The target is an archaeal YutG/PgpA domain-containing protein, and the sequence used here may be a single domain of it. The site of interest is a largely helical surface with a few loop residues, where hydrophobic and aromatic side chains lie among charged ones.

Target sequence: MKDIVEVLRDEGITVDDIVATALELYVPHPGVETREKADAVFRRELNIALSDPNLALLIYAGILLEERGRMKMLPNLRGEDYERDLTYLIADEVLGMSIAKYIGGYKGTFEYVRYDKAKPGILSRLGPFMDDVIGGLIGGVSSNMYTRAGFS

Starting minibinder, 92 residues: SKALEKRLISLLKRAADLAQKIINVDGDEEQFEKLLEEFDEVIDQILEVLAEMMGDDDANDDYEEIMMVARFMAILMMKAVRKKEARREEQQ

Predicted structure:
Amino acid sequence: MKDIVEVLRDEGITVDDIVATALELYVPHPGVETREKADAVFRRELNIALSDPNLALLIYAGILLEERGRMKMLPNLRGEDYERDLTYLIADEVLGMSIAKYIGGYKGTFEYVRYDKAKPGILSRLGPFMDDVIGGLIGGVSSNMYTRAGFS
Amino acid sequence: SKALEKRLISLLKRAADLAQKIINVDGDEEQFEKLLEEFDEVIDQILEVLAEMMGDDDANDDYEEIMMVARFMAILMMKAVRKKEARREEQQ
């Protein structure tokens, strides 16, 4: 049985892509003062998050939605509606926000907005569901990196 | 802390007004670019206020709902603006 890391890789999204994207906007902070420390702490927190079957299922739901959207097979949507990315269709943002909050609470949702605004790395290349899923994942994991790396 | 909430609400109103103007711009490239710059700056100011609210330990629980709403509103406004940008680029 494939784990979610393998599923993401099959979709062209590697752990290295996720880490590189996250580090484009990381802010030096106690415990992550250098890029090398941030890389290590982010990977640790990412692995913890991706081991959670609830998160894996939320990510998988986004993958399935993206695939079905490309094939014009989403229920209650005409194919042209998906391609037009209508402003009233907010399911992808609800999923991304939920993922960020699940992982890192309100601080995770703050980071999600930061990454959504800048869309660094792979976030600028992903489809409408997956850019929010991966943005939410990065937001949540980044907030945990800062919380669990900082000492005072 | 009541000042932070009032400032956040004011910024959200400003961002919503700008987003609506951006969506409704027709043909005026200079006005479109000016509105985009103003919108981007207002979103940055929203993020700054949100960061300050998160650092205020005494008020964190009191802010939870308004911060969540603000984050979601920011996401939706940016989505609408990016779709307008994409449509204008297609017409070039």
């Amino acid at each position: 049985m494939k784990d979610i890391v393998e599923v993401l890789r099959d979709e062209g999204i590697t752990v290295d892509d996720i880490v590189a994207t996250a580090l484009e906007l990381y802010v030096p902070h106690p415990g992550v003062e250098t890029r090398e420390k941030a890389d290590a702490v982010f990977r640790r927190e990412l692995n913890i998050a991706l081991s959670d079957p609830n998160l894996a299922l939320l990510i998988y739901a986004g993958i399935l939605l993206e695939e079905r959207g490309r094939m014009k097979m989403l229920p209650n949507l005409r194919g042209e509606d998906y391609e037009r990315d209508l402003t009233y269709l907010i399911a992808d943002e609800v999923l991304g926000m939920s993922i960020a909050k699940y992982i890192g609470g309100y601080k995770g949702t703050f980071e999600y907005v930061r990454y959504d605004k800048a869309k660094p790395g792979i976030l600028s290349r992903l489809g409408p569901f997956m850019d929010d899923v991966i943005g939410g994942l990065i937001g949540g994991v980044s907030s945990n990196m800062y919380t669990r790396a900082g000492f005072s | 802390s009541k000042a932070l909430e009032k400032r956040l609400i004011s910024l959200l109103k400003r961002a919503a007004d700008l987003a609506q103007k951006i969506i409704n711009v027709d043909g005026d490239e200079e006005q479109f670019e000016k509105l985009l710059e103003e919108f981007d700056e207002v979103i940055d100011q929203i993020l700054e206020v949100l960061a300050e609210m998160m650092g205020d330990d005494d008020a964190n629980d009191d802010y939870e709902e308004i911060m969540m709403v603000a984050r979601f509103m920011a996401i939706l406004m940016m989505k609408a603006v990016r779709k307008k940008e994409a449509r204008r680029e297609e017409q070039q």

All structures and outcomes here are computed predictions, and none has been measured. Each trial makes one or more substitutions in the template, meaning the best binder design so far. The starting design is the first template, and it cannot be placed on the target with confidence.

Trial 1, Leu50→Val/Arg82→Met, scores below the template. It shortens a hydrophobic side chain in binder helix 2 and removes a positive charge from helix 3. Neither design docks reliably, so contacts cannot explain the difference, and both substitutions are dropped.

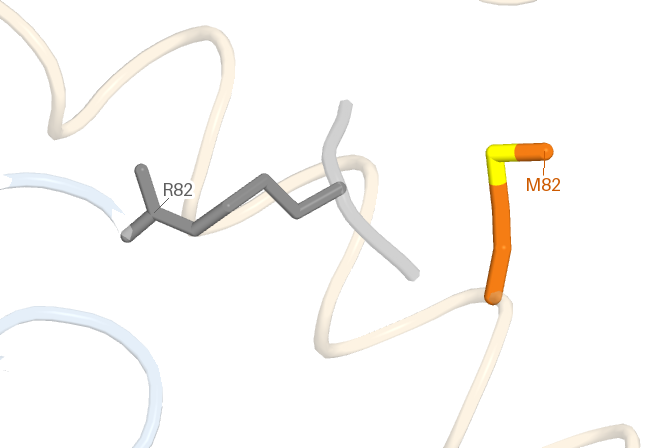
Arg82→Met, with the old binder laid onto the new pose and no target residue near enough to draw; close-ups show old side chains in gray, new ones in orange and target residues in blue. Each close-up shows one of several predicted models, with close polar atoms joined by dashes; the text goes by what most predictions agree on, which may be fewer bonds.

Trial 2 makes Arg71→Ser, and predicted affinity is far higher. The binder now takes up a defined position, with Ser71 in helix 3 resting against target Thr109. The likely reason is space: a long, charged arginine may keep the two surfaces apart, whereas a small serine lets them close. This design becomes the template.

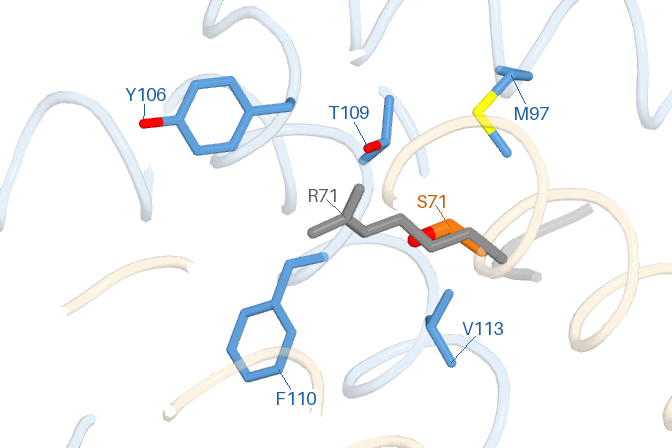
Arg71→Ser, with target Met97, Tyr106, Thr109, Phe110 and Val113.

Trial 3, Met54→Asp/Ser71→Leu, is expected to give a weaker binder. In helix 2, Met54 lies against target Tyr106, Lys107 and Phe110; aspartate keeps Tyr106 and forms a salt bridge with Lys107, but loses Phe110. Leu71 reaches beyond target Thr109 to Tyr106, Phe110 and Val113. Elsewhere, the backbone of binder Leu50 gains a hydrogen bond to target Tyr106, while binder Leu47, Glu64 and Met78 lose their packing against target Arg114, Tyr106 and Asp116, respectively. The larger leucine may shift the whole interface, although its effect cannot be separated from that of the aspartate. Neither is kept.

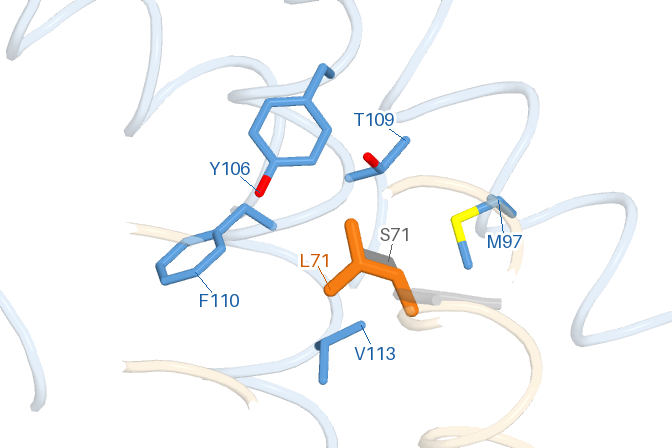
Ser71→Leu, with target Met97, Tyr106, Thr109, Phe110 and Val113.

In trial 4, Asp40→Ser/Met68→Ile scores above the template. Position 40 in helix 2 exchanges a salt bridge with target Lys117 for a hydrogen bond to the same residue. In helix 3, Ile68 retains the methionine's contacts with target Lys101 and Tyr106 but gives up Thr109. The shorter, less flexible isoleucine may fit more neatly, and serine may suffice because binder Asp44 also pairs with that Lys117. Either substitution could be responsible, and both enter the template.

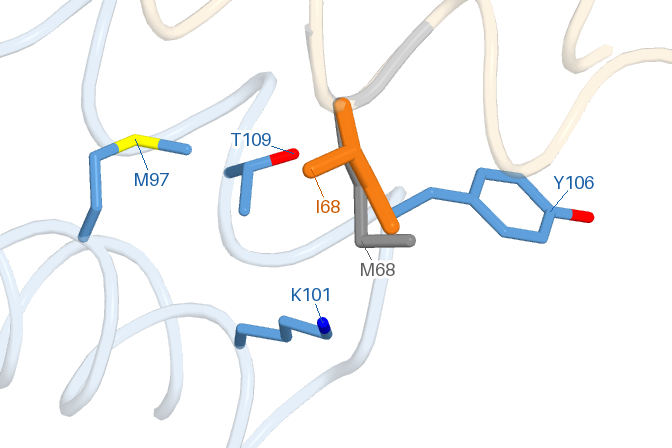
Met68→Ile, with target Met97, Lys101, Tyr106 and Thr109.

Trial 5, Met54→Ile, leaves predicted affinity about the same. Isoleucine covers target Tyr106, Lys107 and Phe110 just as methionine does, which suggests that this aromatic patch accepts hydrophobic side chains of more than one shape. The template keeps Met54.

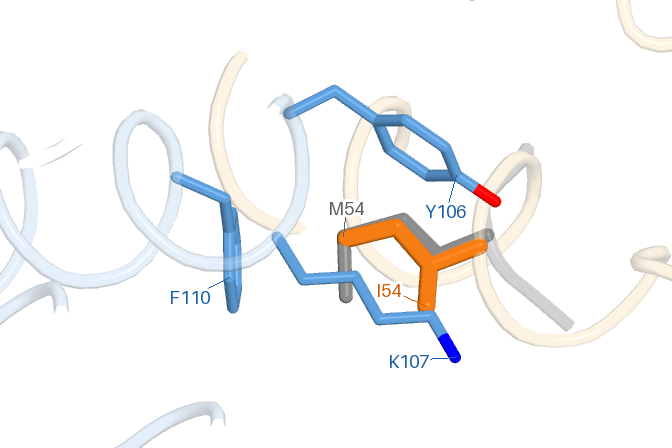
Met54→Ile, with target Tyr106, Lys107 and Phe110.

With Glu64→Trp/Ile75→Asn in trial 6, predicted affinity is far lower. Both positions are in helix 3. Trp64 lies against target Tyr106, as the glutamate does. Ile75 fits among target Glu93, Tyr112, Val113 and Asp116, whereas asparagine keeps Tyr112, hydrogen-bonds to Asp116 and loses the other two. Binder Ile68 also picks up target Thr109. Burying an amide costs it favorable interactions with water, so the polar residue at 75 is a plausible cause, though the bulky tryptophan may contribute. The pair is discarded.

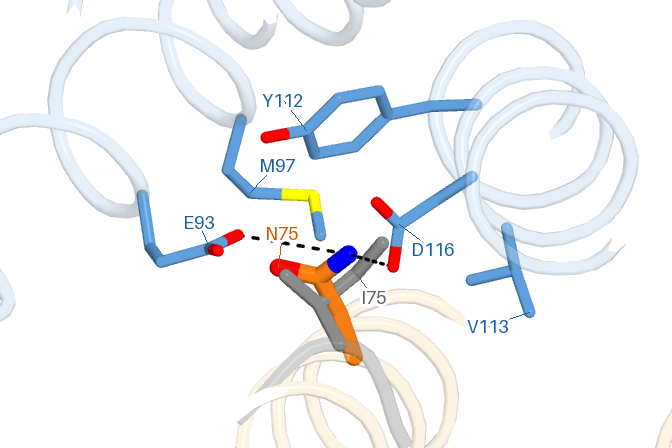
Ile75→Asn, with target Glu93, Met97, Tyr112, Val113 and Asp116.

Trial 7, Phe72→Met, scores about level with the template. Either side chain reaches from helix 3 to target Glu93, Val94 and Met97. Hydrophobic coverage therefore seems to matter more here than the aromatic ring itself. Phe72 stays.

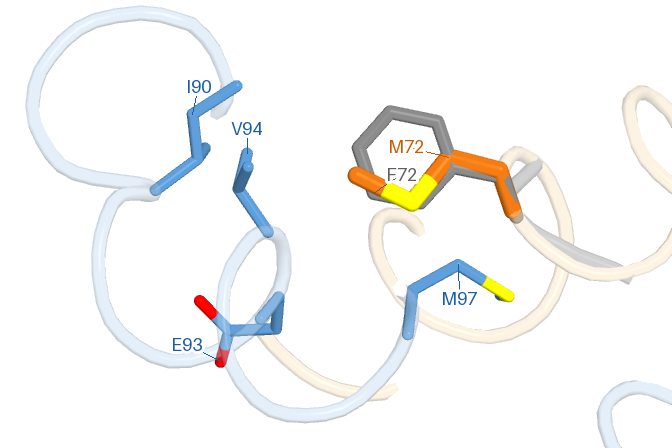
Phe72→Met, with target Ile90, Glu93, Val94 and Met97.

Trial 8 makes Leu76→Val/Lys83→Glu, with little change in predicted affinity. The shorter Val76 holds on to target Ile90 but no longer reaches Glu93. Farther along helix 3, position 83 moves from target Asp85 to Leu86 and Thr87, perhaps because glutamate avoids a like charge. Binder Lys79 gains contact with target Asp85 and a hydrogen bond to the backbone of target Leu86, while binder Ala80 meets target Thr87. These new contacts bring no net benefit, and the template is unchanged.

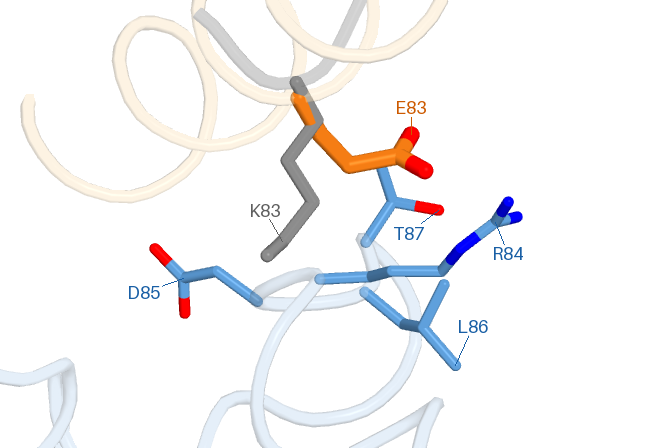
Lys83→Glu, with target Arg84, Asp85, Leu86 and Thr87.

In trial 9, Leu76→Phe/Arg87→Lys is expected to be a weaker binder. Phe76 touches target Ile90 but loses Glu93, and Lys87, also in helix 3, gives up the arginine's glancing contact with target Asp85. Binder Lys79 loses its hydrogen bond to the backbone of target Leu89 as well. Since the valine variant also loses Glu93 with no net penalty, a likelier explanation is that the large ring disturbs the fit against the target loop. The substitutions are not tested separately, and neither is carried forward.

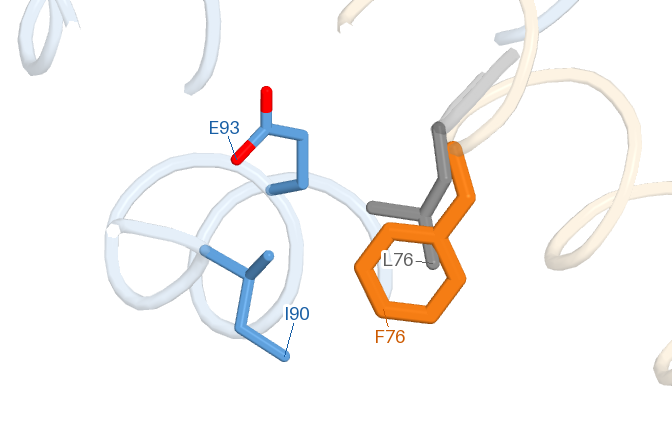
Leu76→Phe, with target Ile90 and Glu93.

Trial 10, Arg87→Gln, makes no appreciable difference to predicted affinity. The arginine only brushes target Asp85, and glutamine finds no lasting partner. The positive charge appears dispensable, which points toward binder Phe76 as the problem in the previous trial. The template retains Arg87.

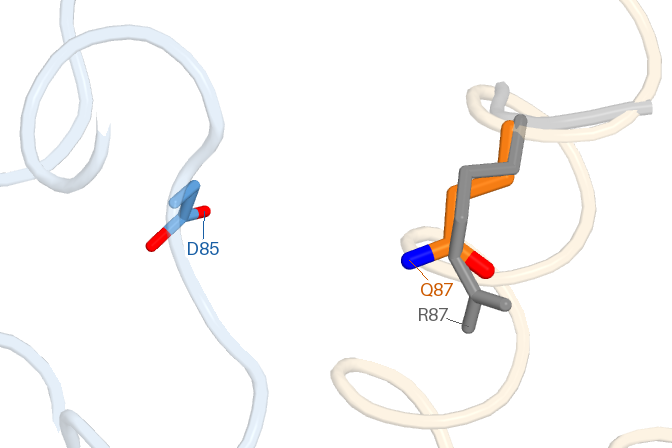
Arg87→Gln, with target Asp85.

In trial 11, Asp56→Ala/Arg87→Glu scores much like the template. Position 56 lies in a binder loop and makes no consistent contact with the target as either residue. Glu87 loses the marginal contact with target Asp85. Even a charge reversal seems tolerable this far out on the rim, and neither substitution is adopted.

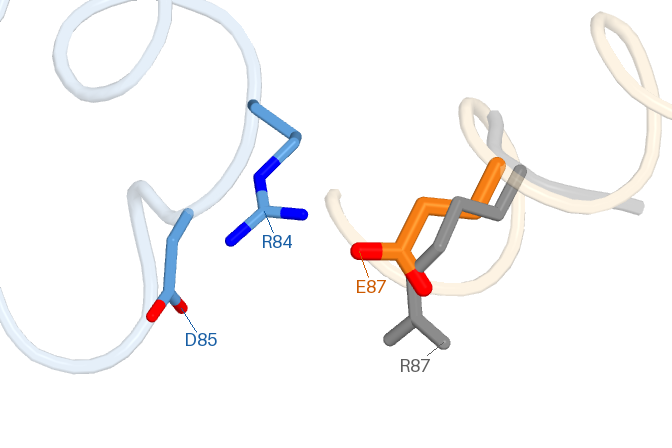
Arg87→Glu, with target Arg84 and Asp85.

Trial 12, Ala51→Leu, is expected to bind about as well as the template. Alanine in helix 2 already touches target Phe110, and leucine touches the same ring without finding another partner. There appears to be room for a larger side chain but no reward for it, so Ala51 remains.

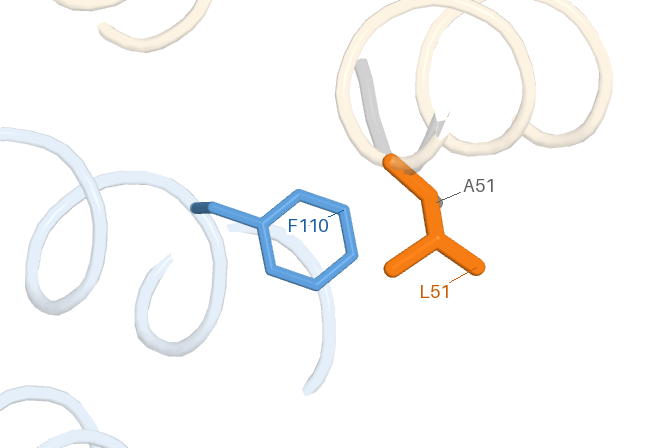
Ala51→Leu, with target Phe110.

With Asn60→His in trial 13, predicted affinity is essentially unchanged. Asn60, early in helix 3, only grazes target Tyr106, and histidine makes no persistent contact. So faint an interaction probably contributes little. The template keeps the asparagine.

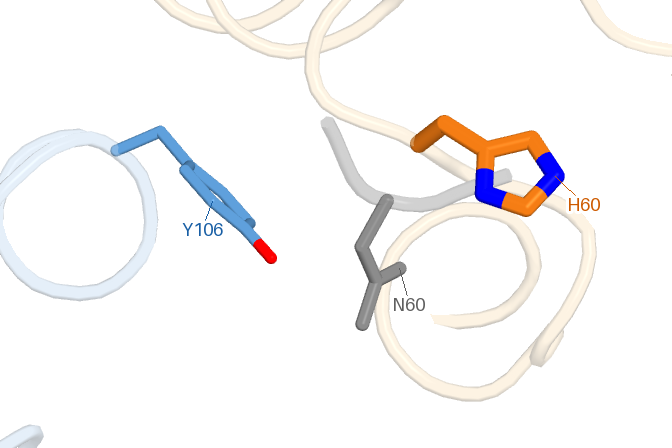
Asn60→His, with target Tyr106.

Trial 14, Leu47→Tyr, scores far below the template. Leu47 in helix 2 nestles against target Phe110, Val113 and Arg114, and with tyrosine there the binder can no longer be placed reliably. The inference is that this space suits a compact aliphatic side chain and cannot hold a long, rigid ring with a polar tip. Leu47 is retained.

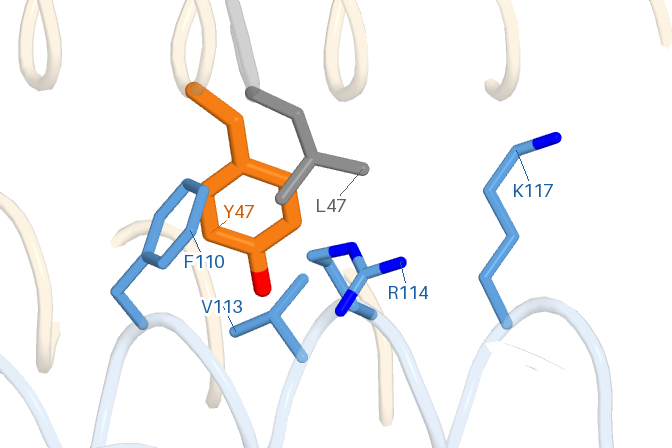
Leu47→Tyr, with the variant laid onto the template's pose beside target Phe110, Val113, Arg114 and Lys117.

Trial 15 makes Ser71→His, and the result is expected to be a far weaker binder. Serine sits against target Thr109, whereas the histidine variant has no dependable binding position. Arginine has the same difficulty, and the leucine variant docks but scores lower in its pair. Crowding by larger side chains would account for all three. Ser71 stays.

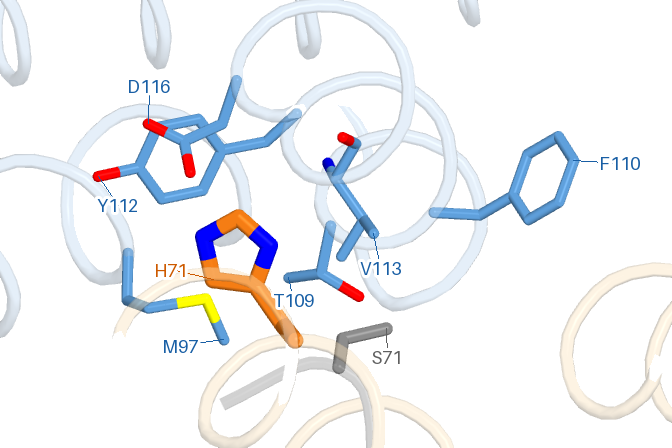
Ser71→His, with the variant laid onto the template's pose beside target Met97, Thr109, Phe110, Tyr112, Val113 and Asp116.

In trial 16, Arg87→His leaves predicted affinity about where it is. A faint contact with target Asp85 gives way to a faint one with target Arg84, again suggesting that position 87 is peripheral. The substitution is not kept.

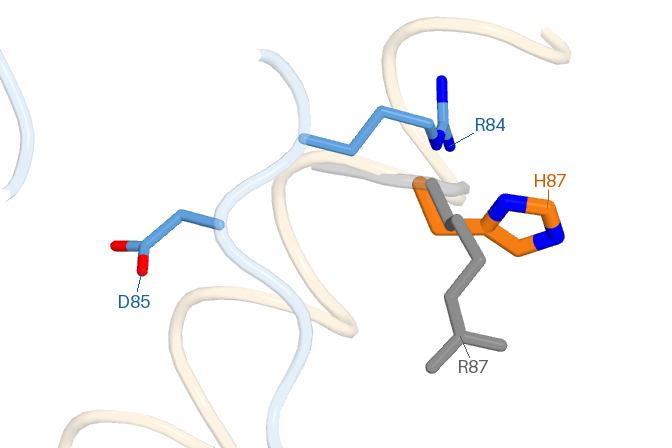
Arg87→His, with target Arg84 and Asp85.

The best design overall is the template established in trial 4. It carries Asp40→Ser/Met68→Ile/Arg71→Ser, scores far above the starting design and has a confidently predicted interface.

Final sequence: SKALEKRLISLLKRAADLAQKIINVDGDEEQFEKLLEEFSEVIDQILEVLAEMMGDDDANDDYEEIMIVASFMAILMMKAVRKKEARREEQQ

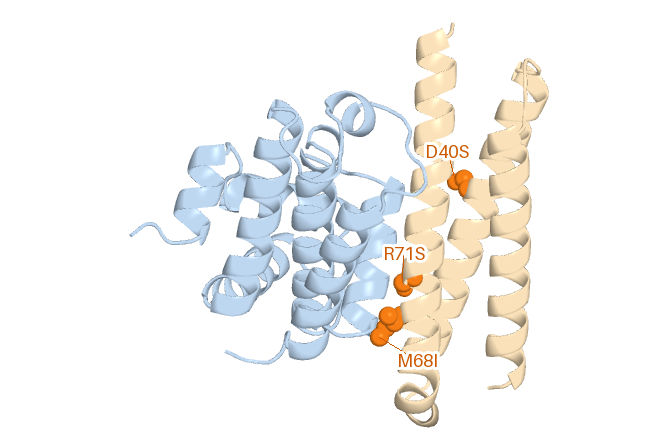
The whole final complex, with the target in pale blue, the binder in pale orange and the side chains that differ from the start as orange spheres.

The predictions favor a binder that lays helices 2 and 3 closely against this target, with a small side chain at position 71 facing target Thr109. Serine there is the only substitution shown to give a large gain on its own. Around it, they favor hydrophobic packing: binder Leu47 against target Phe110, Val113 and Arg114, binder Leu50, Ala51 and Met54 around target Phe110, and binder Met67 and Ile68 on target Tyr106. Binder Phe72, Ile75 and Leu76 extend this surface over target Ile90, Val94, Met97 and Tyr112. There is some freedom within it, since leucine at 51, isoleucine at 54 and methionine at 72 are each tolerated.

Polar contacts border the modelled core. Binder Ser40 and Asp44 engage target Lys117, binder Lys79 pairs with target Asp92 and Glu93 and hydrogen-bonds to the target loop, and binder Arg82 pairs with target Asp116, although no trial isolates their contributions. The substitutions tried at binder positions 56, 60 and 87 offer no gain. The clearest things to avoid are a large side chain at 71 and tyrosine at 47. With less certainty, because each comes from a paired substitution, the predictions also disfavor polar replacements at 54 and 75 and a bulky ring at 76.